Nanobody substitutions against a Bacillota thioredoxin family protein

Target, a thioredoxin family protein from Bacillota: MKEITYFYLKGCPYCRKADVLIERLIGENPHFADIPITKIEESENPEIAESYDYYYVPCLWIGQEKLHEGAPTKEQMRKALERALEE

Starting nanobody, numbered sequentially along the chain: DVQLVESGGGSVQAGGSLRLSCAASGKVFRLYIMGWFRQAPGKEREGVAAGYRKFPDTYYADSVKGRFTVSLDNAENTVYLQMNSLKPEDTALYYCAAGTILSYDILEPYVYDYWGQGTQVTVSS

The predicted pose of the binder on its target:
């Protein structure tokens, strides 16, 4: 399984929504709990954040493959978690 | 640092439209909020419209809702103000502003760190 890199900003309501949706999805499918998710607060890590090609948070990546950028839906978060379980 | 350069001001008759632009240059990565303020002679500077660089939320003064639209072009580091249905009371010096701290009071001048020189908008009756 693959590691997800998750860029967020403290105080961002869409990042809070993404967190809630991921928790719900883990409750529905416990295999999602096995996915390593590294959360990076972009204002505290500007050099790391600048090395990725995105504008909006929340933003989710596997390596340099962008999984999601911006306001999330449950389906978008499910697809990101499923992508991390593939192969 | 950051420089903000406004353009697009001018004179127009009531009911007309203008589009203001503000190009940001320098260390723009740290700009989290951008907005437009205005000041008429003898009045305090007031927030007009503002938004976030990192998510699409925008806010407007009640006096301009439905007439003005703020938008951000992150690829060009430019914020726009589309002003429609202009009224004589919209006459003011319009300022672009940018801030480095994420805040919810983005129509308030005190949360902004960088300011442009201003561009004049004059609306005749």
């Amino acid at each position: 399984m693959k590691e997800i890199t998750y860029f967020y900003l403290k105080g961002c309501p869409y990042c809070r929504k993404a967190d809630v949706l991921i928790e719900r999805l883990i409750g529905e499918n416990p295999h999602f709990a096995d996915i390593p998710i590294t959360k990076i607060e972009e204002s505290e890590n500007p050099e790391i954040a600048e090395s990725y090609d995105y504008y909006y948070v929340p933003c989710l990546w596997i390596g340099q493959e962008k999984l999601h950028e911006g306001a999330p839906t449950k389906e978008q978060m499910r697809k990101a978690l499923e992508r991390a379980l593939e192969e | 640092d950051v420089q903000l350069v406004e353009s697009g001001g001018g004179s127009v008759q009531a009911g007309g439209s203008l589009r203001l632009s503000c190009a940001a240059s320098g260390k723009v990565f740290r700009l989290y909020i951008m907005g437009w303020f205005r000041q008429a002679p003898g009045k305090e500077r007031e927030g007009v419209a503002a938004g976030y660089r990192k998510f699409p939320d925008t806010y407007y003064a009640d006096s301009v809702k439905g007439r003005f639209t703020v938008s951000l072009d992150n690829a060009e580091n430019t914020v726009y103000l589309q002003m429609n249905s202009l009224k004589p009371e919209d006459t003011a010096l319009y300022y672009c502003a940018a801030g480095t701290i994420l805040s919810y009071d983005i129509l308030e001048p005190y949360v902004y760190d960088y300011w442009g020189q201003g561009t004049q908008v004059t609306v005749s009756s």

All structures and effects described here come from computation, and none has been measured by experiment.

Mutant 1. The starting nanobody is the first baseline, and the substitution is Y32K in CDR1. The original tyrosine rests against target L9 and S43. The predicted interaction between the target and the Y32K mutant suffers. The complex has no reliable pose, so the lysine's contacts cannot be read. In this background, a flexible, charged chain may be unable to replace the support that the ring gives.

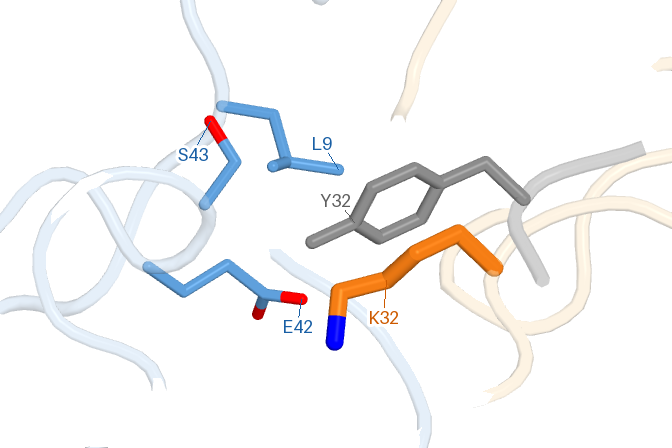
Binder substitution Y32K near target L9, E42 and S43, with the old side chain in gray, the new one in orange and target residues in blue. Dashes in these pictures mark polar contacts in a single prediction; the discussion ignores those that don't recur across predictions.

Mutant 2. F29M and Y32H change CDR1 together. Binder F29 lies against the helical target residues P46 and E50, and binder Y32 against target L9 and S43. Relative to the baseline, the pair is predicted to make the nanobody a poorer binder. Its placement on the target is uncertain. Methionine lacks a flat aromatic face and histidine is smaller and more polar than tyrosine, so either could loosen the fit.

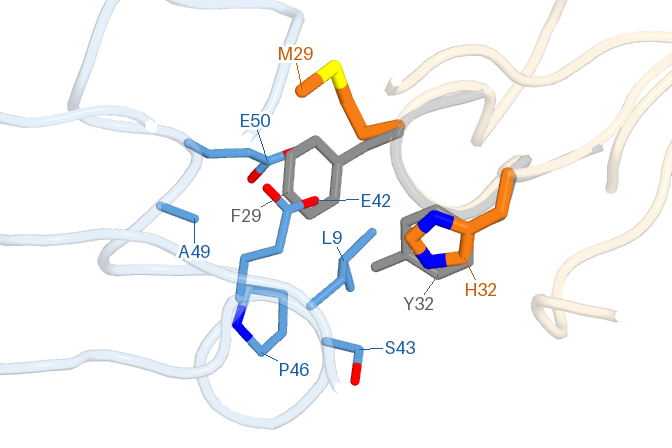
F29M and Y32H, laid onto the baseline pose, with target L9, E42, S43, P46, A49 and E50.

Mutant 3. This mutant combines F29H, Y32I, F55E and L102Q. Besides the CDR1 contacts just described, these positions cover target C12, P13 and Y14 (binder F55, in CDR2) and target G11 (binder L102, in CDR3). The binder bearing all four is predicted to stick to the target less well than the baseline. No dependable pose emerges. Putting polar or charged groups in place of several hydrophobic ones plausibly removes favorable burial, but no single substitution can be blamed.

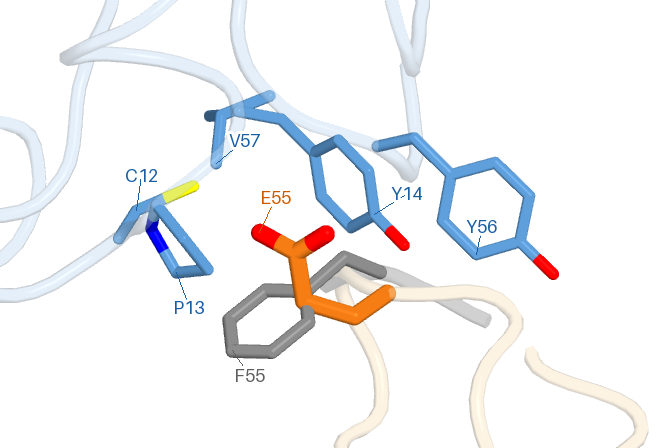
F55E, laid onto the baseline pose, with target C12, P13, Y14, Y56 and V57.

Mutant 4. R30V is paired with K54N. Binder R30 only grazes target P46. Binder K54, in CDR2, lies along target L9 and E42, forms a salt bridge with E42, hydrogen bonds to the backbone of target Y55 and pairs backbone to backbone with target V57. When it comes to this pair, predicted binding gets worse. The binder cannot be positioned with confidence. Asparagine has neither the reach nor the charge of lysine, which makes K54N the likelier cause, though it is not tested alone.

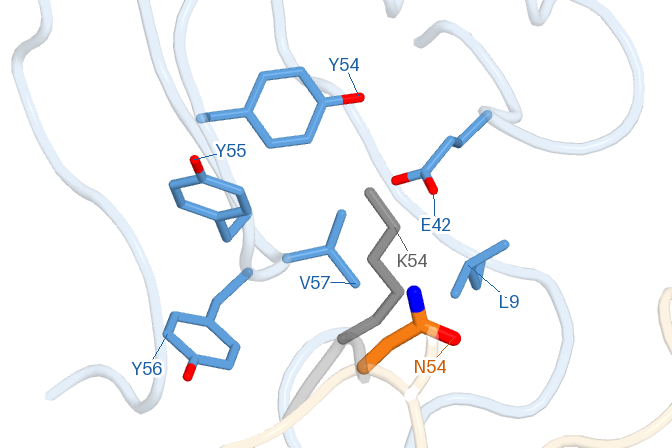
K54N with target L9, E42, Y54, Y55, Y56 and V57.

Mutant 5. L102G removes the CDR3 side chain that touches target G11. With L102G, the binder is expected to hold the target about as it did before. The pose shifts, and the glycine backbone hydrogen bonds to target S43. Binder R30 gains a salt bridge with target E50, binder K54 leans on target Y55, and binder F55 reaches target L9. In exchange, binder F29 leaves target P46 and E50, and binder K54 no longer lies snugly against target E42. The gains and losses seem to cancel, and the baseline is kept.

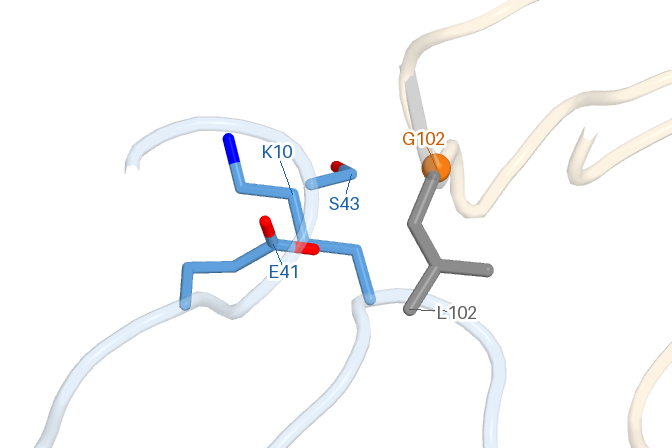
L102G, with the old binder laid onto the new pose, near target K10, E41 and S43.

Mutant 6. F29Y adds a hydroxyl to the ring that meets target P46 and E50, while Y32F removes one from the ring beside target L9 and S43. The modelled interaction between the target and this mutant suffers. The pose is too uncertain to assign contacts. Both positions remain aromatic, so having rings there is apparently not sufficient.

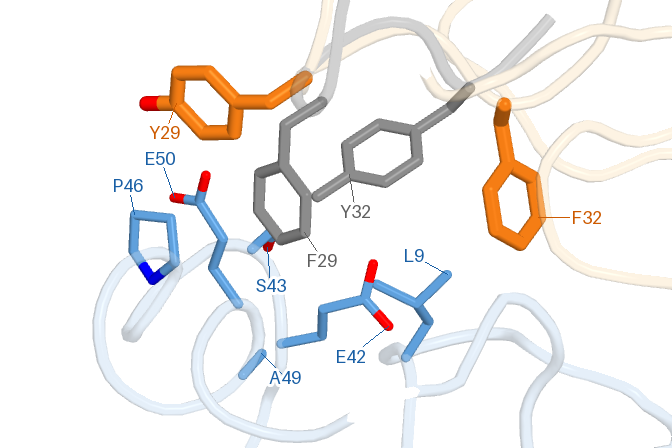
Y32F and F29Y with target L9, E42, S43, P46, A49 and E50.

Mutant 7. F55Y comes with P109E. Binder F55 covers target C12, P13 and Y14, whereas binder P109, in CDR3, has no lasting contact with the target. Relative to the baseline, these substitutions make the nanobody a poorer predicted binder. No trustworthy arrangement of the complex is found. The new hydroxyl may be costly to bury, or losing the proline may relax the shape of CDR3, and this mutant cannot distinguish the two.

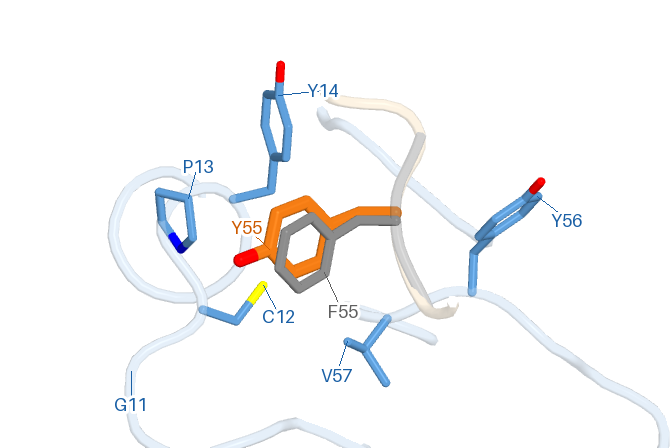
F55Y with target G11, C12, P13, Y14, Y56 and V57.

Mutant 8. K54Y replaces the lysine that bridges to target E42, and Y104F alters the CDR3 tyrosine that hydrogen bonds to the backbone of target G11. The binder bearing both is computed to stick to the target worse than the baseline. Its position is unresolved. One substitution removes a positive charge and the other a hydroxyl donor, so the loss of either polar anchor could account for the result.

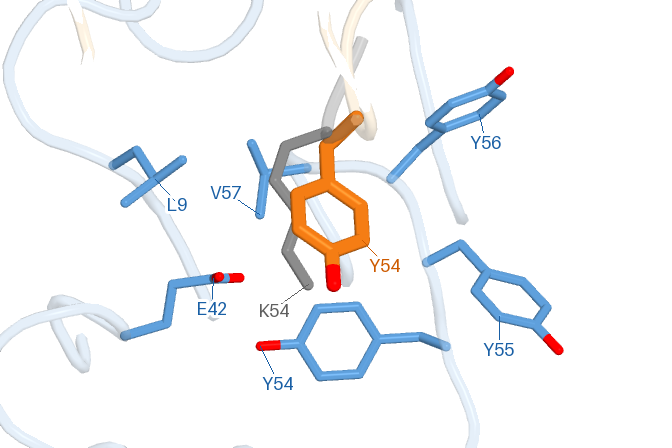
K54Y, laid onto the baseline pose, with target L9, E42, Y54, Y55, Y56 and V57.

Mutant 9. Y32F is now made alone, on the ring that touches target L9 and S43. With this single substitution, predicted binding gets worse. Again there is no reliable pose. Removing the hydroxyl is enough to cause a loss, and could account for mutant 6 as well. The starting contacts show no hydrogen bond from this group and so do not explain the effect, although a polar tip may be useful so near target E42.

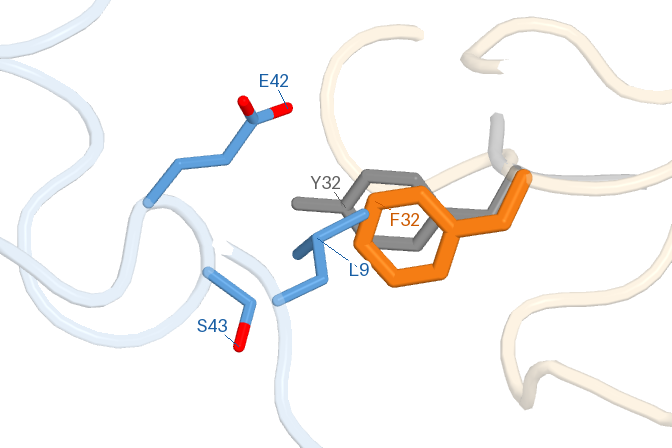
Y32F with target L9, E42 and S43.

Mutant 10. F55W enlarges the CDR2 ring that sits over target C12, P13 and Y14. With F55W, the binder is predicted to bind the target far more avidly. The tryptophan covers the same residues. Elsewhere, binder Y32 gains a hydrogen bond to target E42, and binder L102 moves from target G11 to L9. The broader indole probably fits the cysteine, proline and tyrosine surface more fully and settles the neighboring loops. This mutant becomes the baseline.

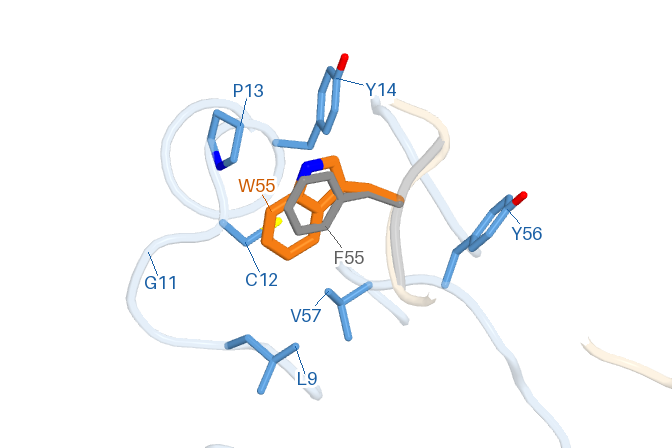
F55W with target L9, G11, C12, P13, Y14, Y56 and V57.

Mutant 11. R30S and L102V both shorten side chains. In the new baseline, binder R30 just brushes target S43 and P46, and binder L102 rests on target L9. The predicted interaction between the target and this mutant benefits. The serine makes no persistent contact, and the valine sits against target G11. A compact branched side chain may fit well beside a glycine, but removing a long, little-used arginine could also help, so the credit cannot be divided. Both substitutions are carried forward.

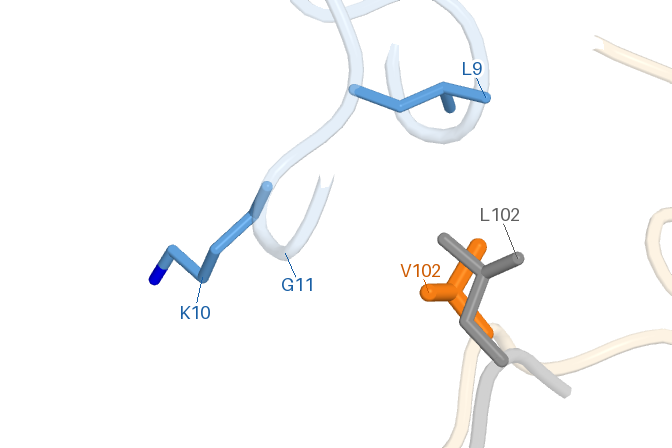
L102V with target L9, K10 and G11.

Mutant 12. D57F replaces a CDR2 aspartate that both touches target Y14 and hydrogen bonds to it. Relative to the baseline, D57F is predicted to make the nanobody a poorer binder. The phenylalanine lies against target P13 and Y14 but cannot make the hydrogen bond, and binder V102 loses touch with target G11. The added nonpolar contact does not appear to compensate for these losses.

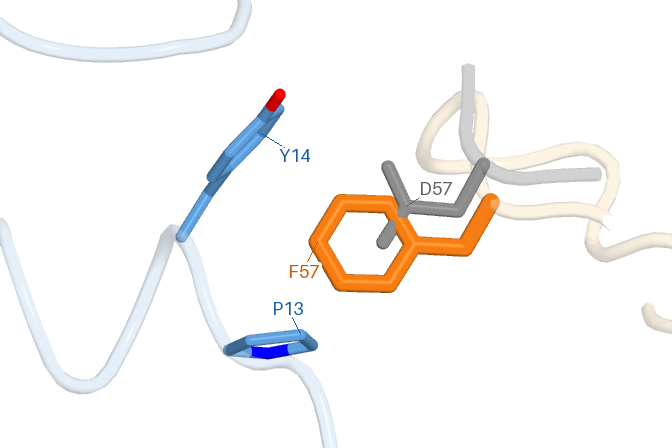
D57F with target P13 and Y14.

Mutant 13. K54Q is combined with P56Y. Binder K54 holds the salt bridge to target E42 and the hydrogen bonds to the target backbone at Y55 and V57, while binder P56 only skims target Y14 and Y56. The binder bearing this pair is predicted to stick to the target far worse than the baseline. The glutamine keeps the contact with target L9 and the backbone pairing with V57, but it offers E42 only a neutral hydrogen bond and loses the bond to target Y55. The new tyrosine rests on target Y56, and binder Y32 loses its hydrogen bond to target E42. The missing charge is a likely cause, consistent with mutants 4 and 8, though replacing the proline may also disturb CDR2.

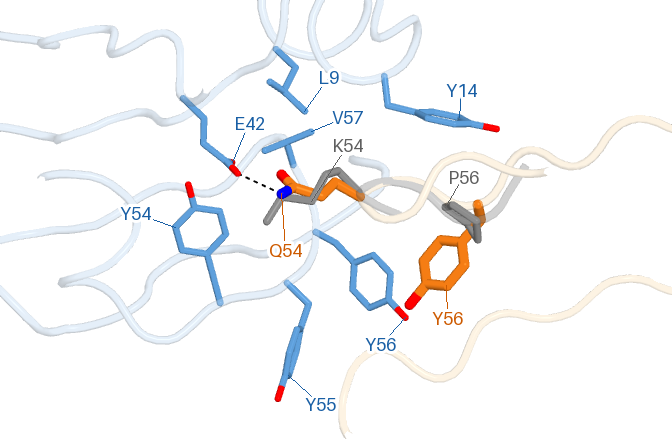
K54Q and P56Y with target L9, Y14, E42, Y54, Y55, Y56 and V57.

Mutant 14. D57H is another replacement for the aspartate that hydrogen bonds to target Y14. When it comes to D57H, modelled binding gets worse. The histidine still hydrogen bonds to Y14 and now leans on target P13, and binder P56 closes in on target Y14. Binder V102 again leaves target G11. A hydrogen bond alone therefore seems insufficient. Taken with D57F, this suggests that the position needs aspartate's small size or its charge, and that a ring here may pull CDR3 out of place.

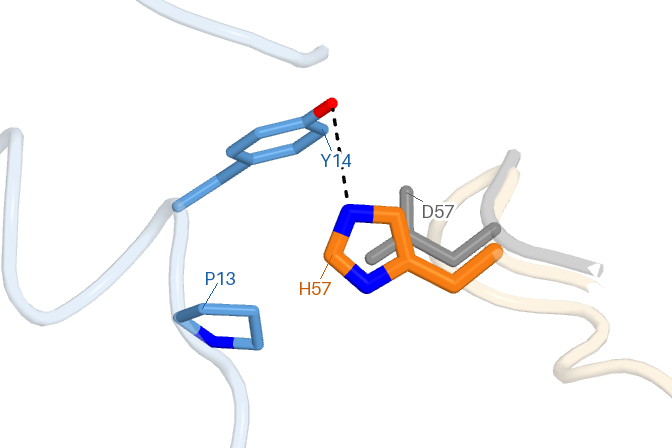
D57H with target P13 and Y14.

Mutant 15. L31I, Y32K, I33M and R53T are made together. Binder Y32 touches target L9 and S43 and hydrogen bonds to E42. Binder L31 and I33 have no sustained target contact, and binder R53 lightly touches target Y55 and Y56. With these substitutions, the binder is expected to bind the target more avidly. K32 lies along target L9 and forms a salt bridge with E42, while I31, M33 and T53 remain as peripheral as the residues they replace. Binder K54 now presses against target V57, binder P56 against target Y56, and binder V102 against target L9, which binder W55 no longer touches. The new salt bridge is a plausible contributor, but Y32K alone was unfavorable in mutant 1, so any benefit probably depends on W55 or the other changes around it. All four substitutions enter the baseline.

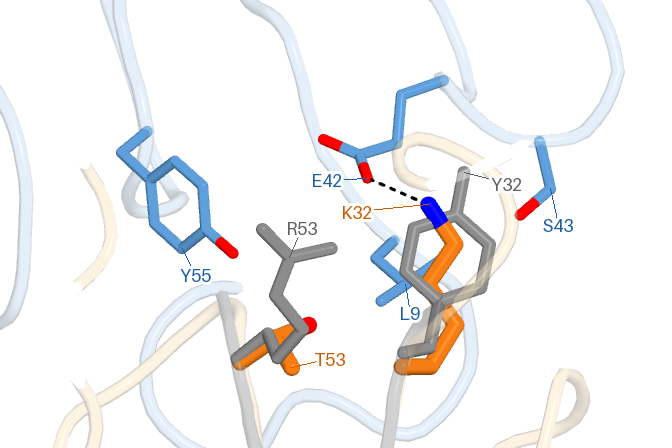
Y32K and R53T with target L9, E42, S43 and Y55.

Mutant 16. K32Y, W55F and V102L restore starting residues, and Y104D is added. In the baseline, binder K32 bridges to target E42, binder W55 covers target C12, P13 and Y14, binder V102 touches target L9 and G11, and binder Y104 hydrogen bonds to the G11 backbone. The predicted interaction between the target and this mutant suffers greatly. No convincing pose remains. The reversions undo parts of the earlier gains, and a short aspartate is unlikely to reproduce the tyrosine's hydrogen bond, but their separate shares are unknown.

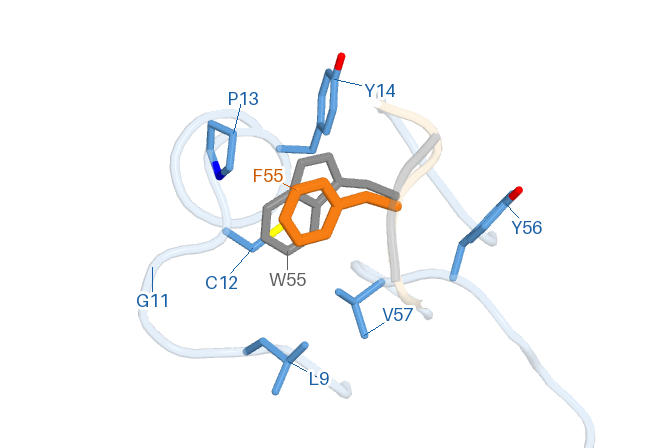
W55F with target L9, G11, C12, P13, Y14, Y56 and V57.

Mutant 17. K32Y, W55F and V102L, with the same baseline contacts at stake, are now joined by T100A, at a CDR3 position with no regular target contact. Relative to the baseline, this set makes the nanobody a far poorer predicted binder. Y32 returns to target L9 and S43 without the salt bridge, F55 covers target C12, P13 and Y14, L102 touches target G11 but not L9, and A100 stays clear of the target. Binder F29 loses contact with target E42, and binder K54 no longer presses on target V57. A large loss thus occurs even with binder Y104 intact, which points to the reversions as a group, although an indirect effect of T100A cannot be excluded.

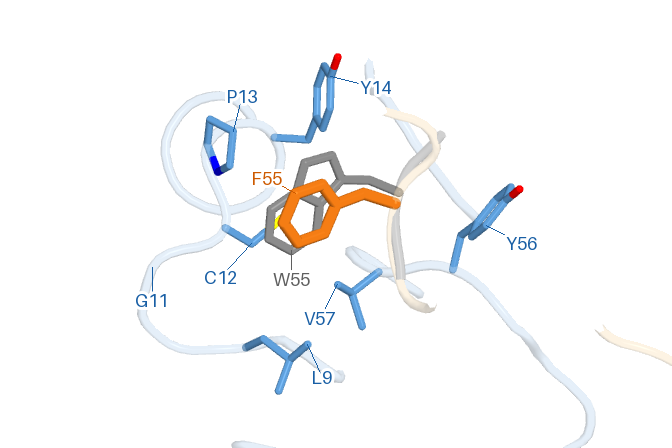
W55F shown against target L9, G11, C12, P13, Y14, Y56 and V57.

The best design overall is mutant 15, which differs from the start by R30S, L31I, Y32K, I33M, R53T, F55W and L102V. It has a confidently modelled interface and is predicted to bind far better than the starting nanobody.

Final sequence: DVQLVESGGGSVQAGGSLRLSCAASGKVFSIKMMGWFRQAPGKEREGVAAGYTKWPDTYYADSVKGRFTVSLDNAENTVYLQMNSLKPEDTALYYCAAGTIVSYDILEPYVYDYWGQGTQVTVSS

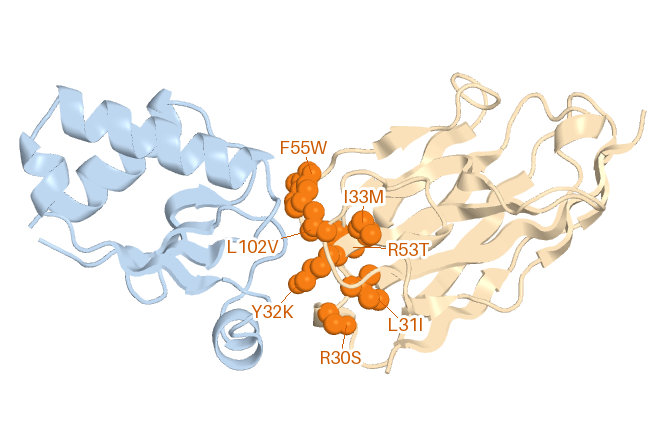
The whole final complex, with the target in pale blue, the binder in pale orange and the side chains that differ from the start as orange spheres.

The predictions favor a broad aromatic side chain over target C12, P13 and Y14. Tryptophan at binder position 55 supplies it and is the only substitution shown to give a large gain by itself. They also favor long, positively charged side chains that can lie along target L9 and reach E42. Binder K54 does this while hydrogen bonding to the target backbone at Y55 and V57, and binder K32 joins it in the final background, although lysine is disfavored at that position in the starting one.

Around this core, the favored design keeps binder F29 against target E42, P46, A49 and E50, the small acidic D57 at target Y14, and the compact V102 against target L9 and G11. Binder Y104 hydrogen bonds to the target G11 backbone, binder P56 rests on target Y56, and framework residue N74 rests on target Y55. Evidence for binder positions 29, 56 and 104 comes only from combined substitutions, and N74 is never varied.

The predictions argue against phenylalanine or histidine at binder position 57, against removing the hydroxyl from a tyrosine at 32, and against returning to the smaller ring at 55. They also discourage neutral residues at 54, since every mutant lacking that lysine is predicted to bind worse, though each carries a second substitution.